An asparagine in a loop just past the end of a helix is the most distinctive residue of this site, where both chains of an antibody Fv meet it. The target is a flavodoxin domain-containing protein from Bacillota.

Target sequence: MNNVKIVYATKTKHSKKIAMALAQALNVQAADIASKPNIGTADLLFIASGIYGGTSLPSLLEFAESLDRENIQKVVFLTSSVKKTQGQDAVRKILEEKGIPVVDEIHCQGSFLFMKFGHPNKSDIAEAIESSLKIINR

Starting design: VH: QVQLVQSGAEVKKPGASVKVSCKAFGYIEEFELIHWVRQAPGQGLEWVGWIALDLPVTNYAQKFQGRVTMTRDTSISTAYMELSRLRSDDTAVYYCARLALVNNPDDIWGQGTMVTVSS VL: DIQMTQSPSSVSASVGDRVTIACRASESISNYLNWYQQRPGKAPQLLIYAASNLASGVPSRFSGSGSGTDFTLTINSLQPEDFATYYCQQDLGTHYTFGGGTKLEIK

A model of the two together, with the target as the first chain:
């Protein structure tokens, strides 16, 4: 899998940190969806974002609506949340309705209103990167 | 500017292991990767793998899976490469390097560590 | 892993000559292709990154071109310090690979 792209959407910079670490490991750029990036085509698109108040960011939902199945073959979520049971369900639904498969969702523990101290730590980020590398290298 | 300084030459017998160190001096970017590249005498360059200095993340070339272990000690900004079950064709100069990235095209190489494997 | 094939394996040339070195990838690597120079007894040093961009301090007589699978390093008007071995290297994805090298010799 050779054409890998990374985007992130975040309020708390946790997802940006994961995206930047992964971008360095893969030697690619990570783009903030707020900049309305033209990502072109991707064999695999990583979407790093958090769950805030139990839901996906509205800007991420808009980004997902803009994607085209002719350009994006597969998606993996890098999801930051306080609870590991929380996922990007709304984003997944949009992508799946467009015929864009979400082939995995990698969870990282994150902070919420300073209640989850010590996260994200370097071990959390390392686990996310290792899981991502396994998906790419399979 | 970052500088990479490696441990000295090693002579080993077949079946042994070797552990080469690479100490970084200067400013290290968050999530910086240290690559290991080897070169047998009179031969080309061969990528062994990388380790992130700041994270416990490694990535090894398939050829070295199961024989190479990369570690780091962040308190002294040092990366290590250990190669086990040595054989004569592991005789090479082993370099550590920060290789060029799309967002930072400068490369930095250690001076190299000669590892000789002989009976 | 992506295989990198360099040709020729060696070239004899004179100061002032123009030399081209080819590198072929076993699959498309877009512009994820670097060129390194290695002088005898020294570590390699980056020459060209992203197929065509000169690394810092590299003289303009060096140039790189190509995209996809076929790449070329060109040295115009060779100087005495250019006699070295040249390697291409792909950095697409997570596993890097080098070409076999091209030794550039005087005469």
């Amino acid at each position: 899998m050779n054409n890998v792209k990374i985007v992130y959407a975040t309020k708390t910079k946790h997802s940006k940190k994961i995206a930047m670490a992964l971008a360095q490991a893969l030697n690619v750029q990570a783009a903030d969806i707020a900049s309305k990036p033209n990502i072109g085509t991707a064999d695999l698109l990583f979407i790093a974002s958090g769950i805030y108040g139990g839901t996906s960011l509205p800007s991420l939902l808009e980004f997902a609506e803009s994607l085209d199945r002719e350009n994006i073959q597969k998606v993996v979520f890098l999801t930051s949340s306080v609870k590991k049971t929380q996922g990007q369900d709304a984003v997944r639904k949009i992508l799946e309705e467009k015929g864009i498969p979400v082939v995995d969702e990698i969870h990282c523990q994150g902070s919420f209103l300073f209640m989850k101290f010590g996260h994200p730590n370097k071990s959390d980020i390392a686990e996310a990167i290792e899981s991502s590398l396994k998906i790419i290298n399979r | 500017q970052v500088q990479l300084v490696q441990s000295g030459a090693e002579v080993k017998k077949p079946g042994a292991s070797v552990k080469v160190s690479c100490k970084a001096f200067g400013y290290i970017e968050e999530f910086e990767l240290i690559h290991w590249v080897r070169q047998a005498p009179g031969q080309g360059l061969e990528w062994v793998g990388w380790i992130a200095l700041d994270l416990p993340v490694t990535n090894y070339a398939q050829k070295f899976q199961g024989r190479v272990t990369m570690t780091r000690d962040t308190s002294i900004s040092t990366a290590y490469m250990e190669l086990s079950r040595l054989r004569s064709d592991d005789t090479a100069v082993y370099y550590c390097a920060r290789l060029a990235l799309v967002n930072n095209p400068d490369d930095i190489w250690g001076q190299g560590t000669m590892v000789t494997v002989s009976s | 892993d992506i295989q990198m094939t360099q040709s020729p394996s060696s070239v004899s040339a004179s100061v002032g000559d123009r030399v081209t070195i080819a590198c072929r990838a076993s699959e498309s690597i877009s512009n994820y292709l670097n060129w390194y120079q290695q002088r005898p007894g020294k570590a390699p040093q980056l020459l060209i990154y992203a197929a065509s961009n000169l690394a810092s301090g590299v003289p303009s007589r060096f140039s790189g071109s190509g995209s996809g699978t076929d790449f070329t390093l060109t040295i115009n008007s060779l100087q005495p310090e250019d006699f070295a071995t040249y390697y291409c290297q792909q950095d697409l994805g997570t596993h890097y690979t080098f070409g076999g090298g091209t030794k550039l010799e005087i005469k």

All structures and binding outcomes here are predictions, with no experimental measurements behind them. Binder residues carry HC (heavy chain) or LC (light chain), unprefixed residues belong to the target, and numbering is sequential along each chain.

At the start, that asparagine, N27, forms hydrogen bonds with LC D91 and the backbone of HC V102. The first two heavy-chain CDR loops lie against the helices bearing A21 and A126. Each candidate is compared with the reference, the best design so far.

HC V57→M lengthens a CDR-H2 valine that rests against A126 and E130. Predicted binding is sharply reduced. The candidate cannot be placed on the target with confidence, so it is only an inference that methionine is too long for this spot.

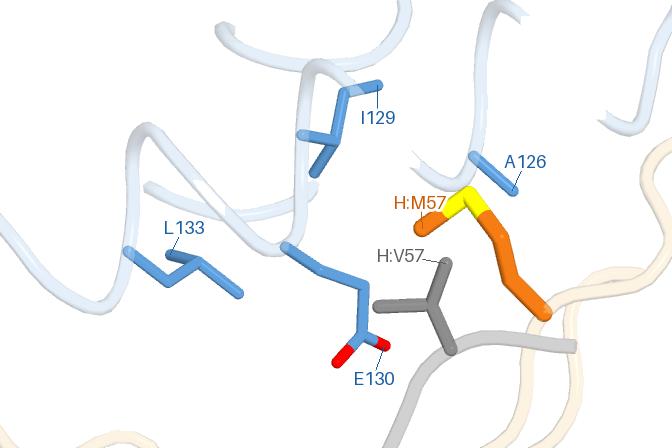
HC V57→M beside A126, I129, E130 and L133, with the old side chain in gray, the new one in orange and target residues in blue. These views use one predicted model apiece and draw its polar contacts as dashes; the discussion ignores those that don't recur across predictions.

HC T58→L replaces a threonine that only grazes E130 and L133. The replacement is predicted to be deleterious. Leucine finds no lasting contact, HC W50 leaves L133, and the hydrogen bonds from LC E27 to N2 and LC T94 to N137 disappear. Such scattered losses suggest a shift in how the Fv sits.

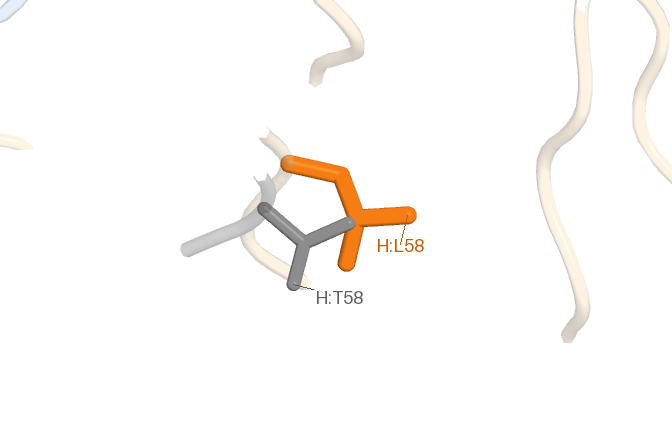
HC T58→L, with no target residue near enough to be drawn.

LC E27→D shortens a CDR-L1 glutamate that hydrogen bonds to N2. Predicted binding is essentially unchanged, and the starting design remains the reference. Aspartate loses hold of N2, while HC N103 gains a hydrogen bond to Q29 that may compensate.

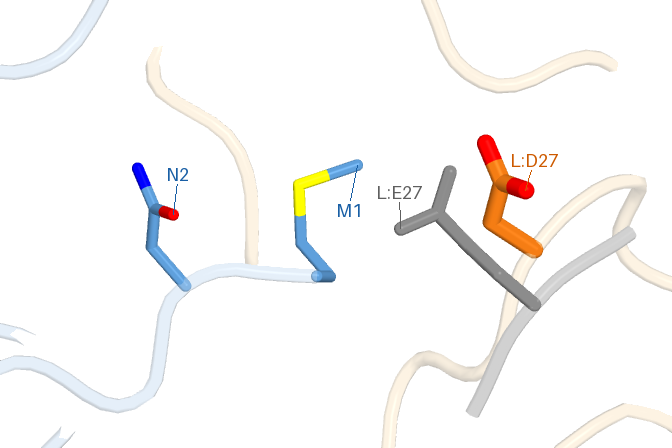
LC E27→D near M1 and N2.

LC S30→R puts arginine in place of a CDR-L1 serine with no stable target contact. This candidate outperforms the reference in silico and takes its place. Arginine hydrogen bonds to the side chain and backbone of N2 and lies against N3. The backbone of LC S28 replaces LC E27 as a partner for N2, and LC T94 meets I136. Length and hydrogen-bond donors probably let arginine bridge a gap that serine cannot.

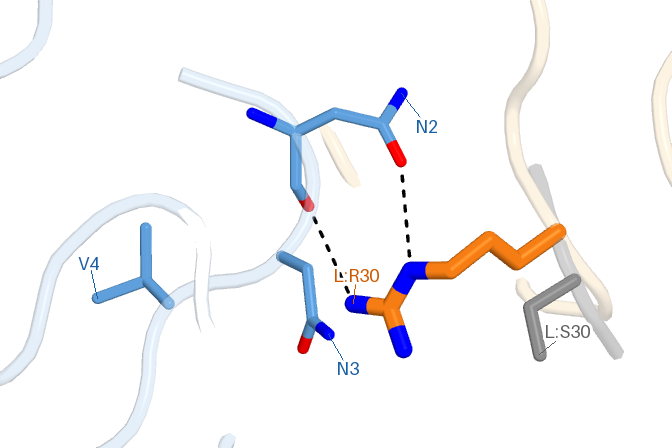
LC S30→R with N2, N3 and V4.

LC Y96→T removes a CDR-L3 ring that only brushes N27. The result is a large predicted loss. Threonine does not engage the target, and HC V102 loses its packing against V28. The tyrosine's bulk may support the neighboring CDR-H3 loop.

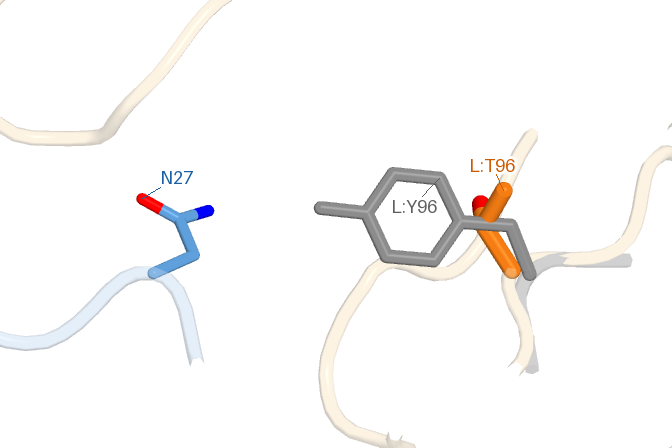
LC Y96→T next to N27.

LC D91→Y exchanges the aspartate that hydrogen bonds to N27 for an aromatic residue. It is expected to hurt badly. Tyrosine leans on N27 without that bond, and both the HC V102 contact with V28 and the LC R30 hydrogen bond to N2 are lost. Packing seems a poor substitute for a compact acceptor facing the asparagine's amide.

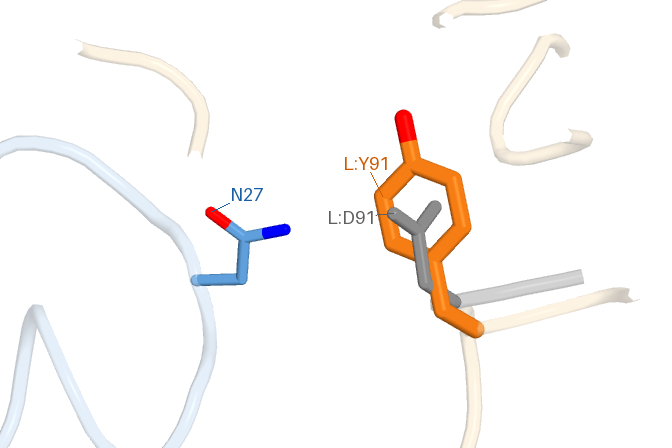
LC D91→Y beside N27.

LC D91→F replaces the same partner of N27 with a ring lacking the hydroxyl. Predicted binding is again greatly reduced. Phenylalanine rests against N27, the HC A100 backbone gains a hydrogen bond to it, and LC R30 loses one to N2. Both rings remove the aspartate's bond and add bulk, and either effect could explain the loss.

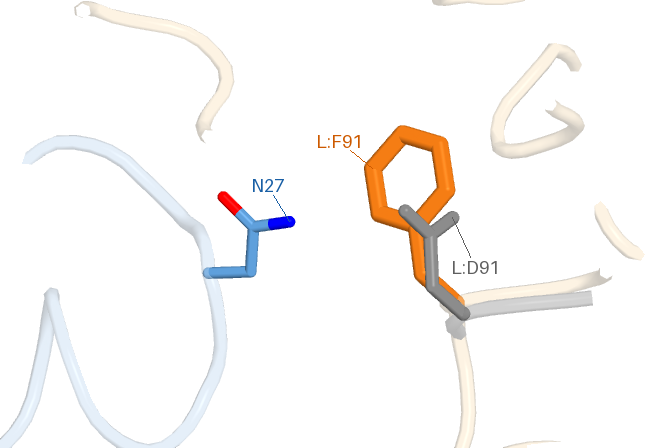
LC D91→F beside N27.

HC V57→K alters the valine that, in the current reference, sits against A126, I129 and E130. It is predicted to be strongly deleterious. Lysine could in principle pair with E130, but no reliable bound arrangement emerges. Together with methionine, it suggests that this helix face prefers a short, branched side chain to a long, flexible one.

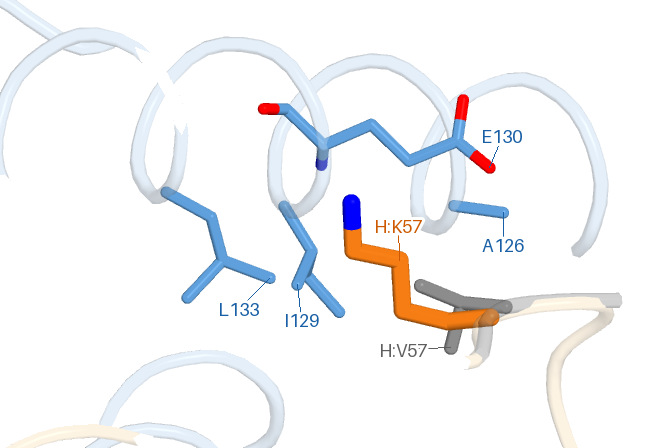
HC V57→K laid onto the reference's pose, with A126, I129, E130 and L133.

LC stays as it is in HC L101→N, which replaces a CDR-H3 leucine lying against Q24 and N27. This brings a predicted gain, and the candidate becomes the reference. Asparagine only skims those residues, but HC F31 adds packing with M20 and Q24, and HC N103 hydrogen bonds to the V28 backbone, while HC W50 leaves L133. A polar residue may suit the surrounding amides and let its neighbors settle closer.

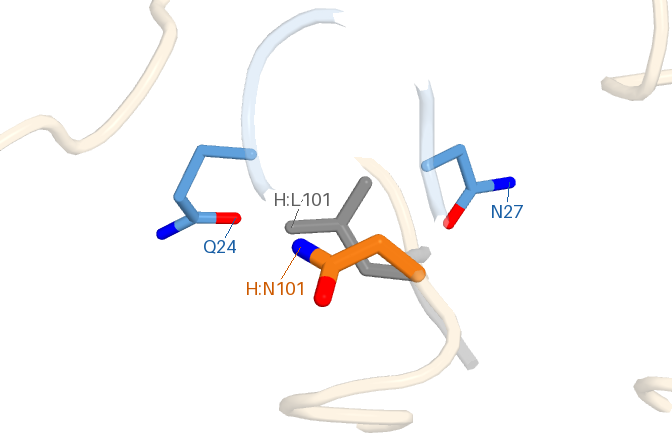
HC L101→N with Q24 and N27.

LC Y96→L puts an aliphatic side chain where tyrosine lightly touches N27. It is predicted to be neutral and is not kept. Leucine makes no lasting target contact; HC W50 regains L133 and LC L92 loses N2. The contrast with threonine, though tested on an earlier reference, suggests that hydrophobic bulk matters more here than the ring itself.

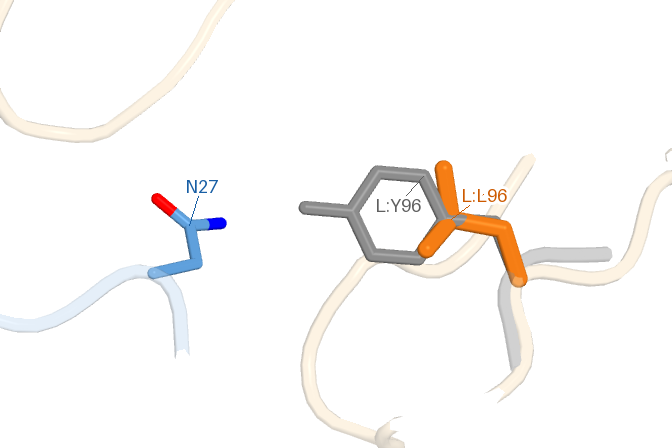
LC Y96→L next to N27.

LC Y32→P replaces a CDR-L1 tyrosine packed against N27. The candidate underperforms in silico. Proline gives up that contact, and hydrogen bonds from HC N103 to the V28 backbone and LC R30 to N2 also go. Besides removing the ring, proline may distort the loop by restricting its backbone.

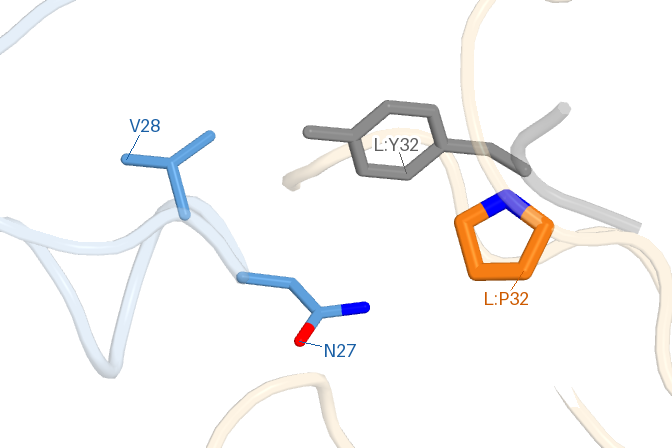
LC Y32→P near N27 and V28.

HC A52→F enlarges a CDR-H2 alanine that has no consistent contact with the target. Predicted binding is improved, and the replacement joins the reference. The ring lies across A21, Q24 and A25, where the small alanines probably leave a shallow nonpolar patch to cover. HC E30 gains a salt bridge to K122, and HC N103 and the HC F31 backbone hydrogen bond to Q24. In exchange, HC F31 stops packing against Q24, the HC D54 backbone loses its bond to K122, and LC L92 leaves N2.

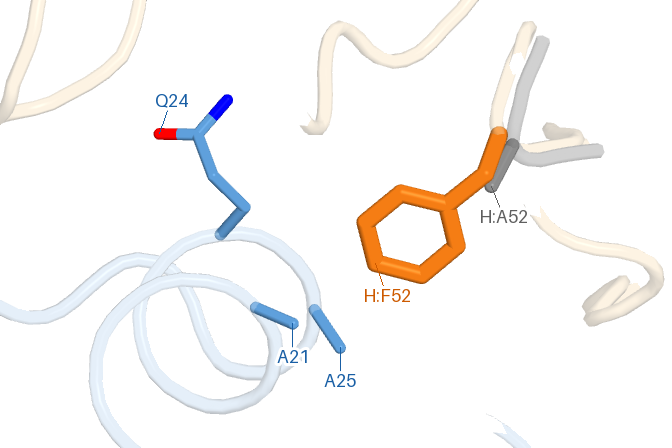
HC A52→F with A21, Q24 and A25.

LC T94→V swaps a hydroxyl for a methyl on a CDR-L3 residue that rests on L26. Predicted binding is about the same, so the reference stands. Valine only grazes I136 and N137, which suggests that the L26 contact contributes little.

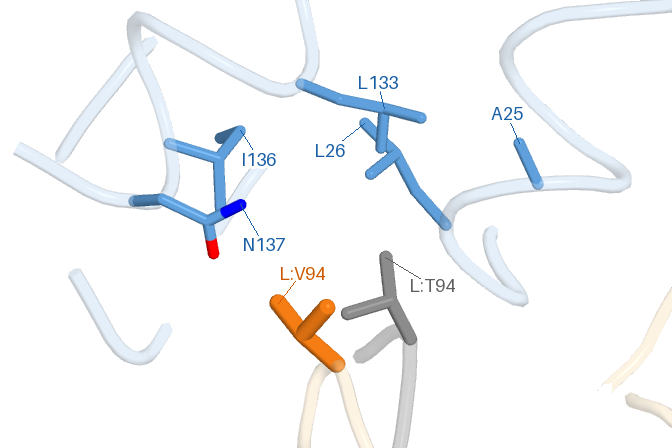
LC T94→V among A25, L26, L133, I136 and N137.

LC L92→M changes a leucine that holds no stable target contact in this reference. It is expected neither to help nor to hurt, and is not carried forward. Methionine reaches N2, but nonpolar contact with a polar residue near the chain's end may be worth little.

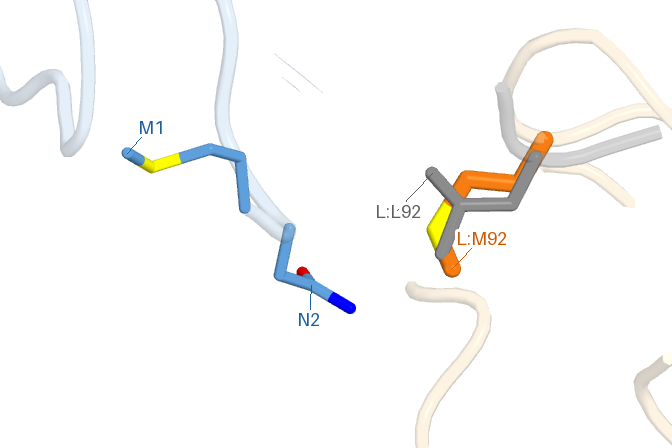
LC L92→M near M1 and N2.

LC G93→S adds a side chain to a glycine in faint contact with A25, L26 and N27. The replacement is predicted to be neutral, and glycine stays. Serine does not engage the target; HC V102 picks up Q29, and LC T94 trades L26 for a hydrogen bond to N137. These shifts appear to balance.

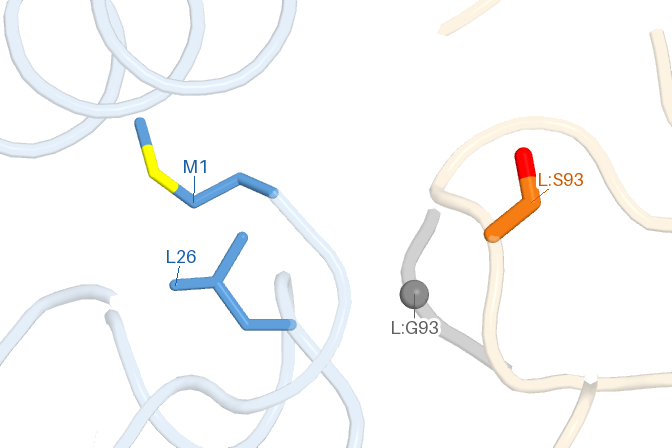
LC G93→S near M1 and L26.

The best design overall carries HC A52→F/HC L101→N/LC S30→R. It far outperforms the start in silico, and its interface is modelled with confidence.

Final design: VH: QVQLVQSGAEVKKPGASVKVSCKAFGYIEEFELIHWVRQAPGQGLEWVGWIFLDLPVTNYAQKFQGRVTMTRDTSISTAYMELSRLRSDDTAVYYCARLANVNNPDDIWGQGTMVTVSS VL: DIQMTQSPSSVSASVGDRVTIACRASESIRNYLNWYQQRPGKAPQLLIYAASNLASGVPSRFSGSGSGTDFTLTINSLQPEDFATYYCQQDLGTHYTFGGGTKLEIK

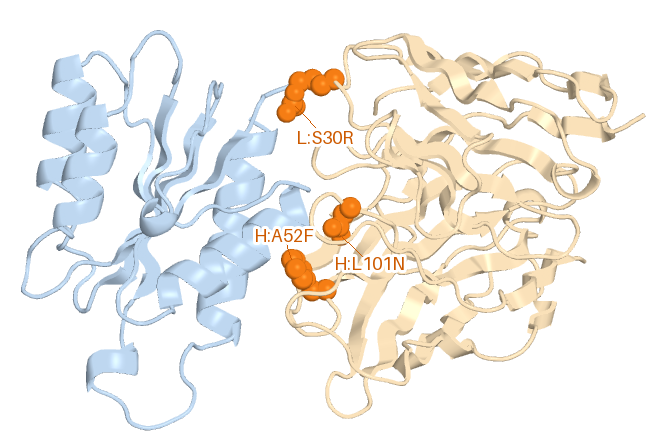
The whole final complex, with the target in pale blue, the binder in pale orange and the side chains that differ from the start as orange spheres.

The predictions favor a binder that surrounds N27 with a small acceptor at LC 91, a tyrosine at LC 32 and the backbone of HC V102. Nearby, they prefer asparagine to leucine at HC 101, a bulky residue such as tyrosine or leucine at LC 96, and a long arginine at LC 30 to reach the target's N-terminal loop.

On the helices, they favor aromatic rings at HC 31, HC 50 and HC 52 over the A21 and A25 patch, and a compact valine at HC 57. HC E30 and HC D54 pair with lysines at the edge, although these acids, like HC F31 and HC W50, are supported by modelled contacts alone. LC 27 and LC 92 to 94 tolerate the conservative replacements tried. The predictions argue against long side chains at HC 57, leucine at HC 58, aromatic rings at LC 91, threonine at LC 96 and proline at LC 32.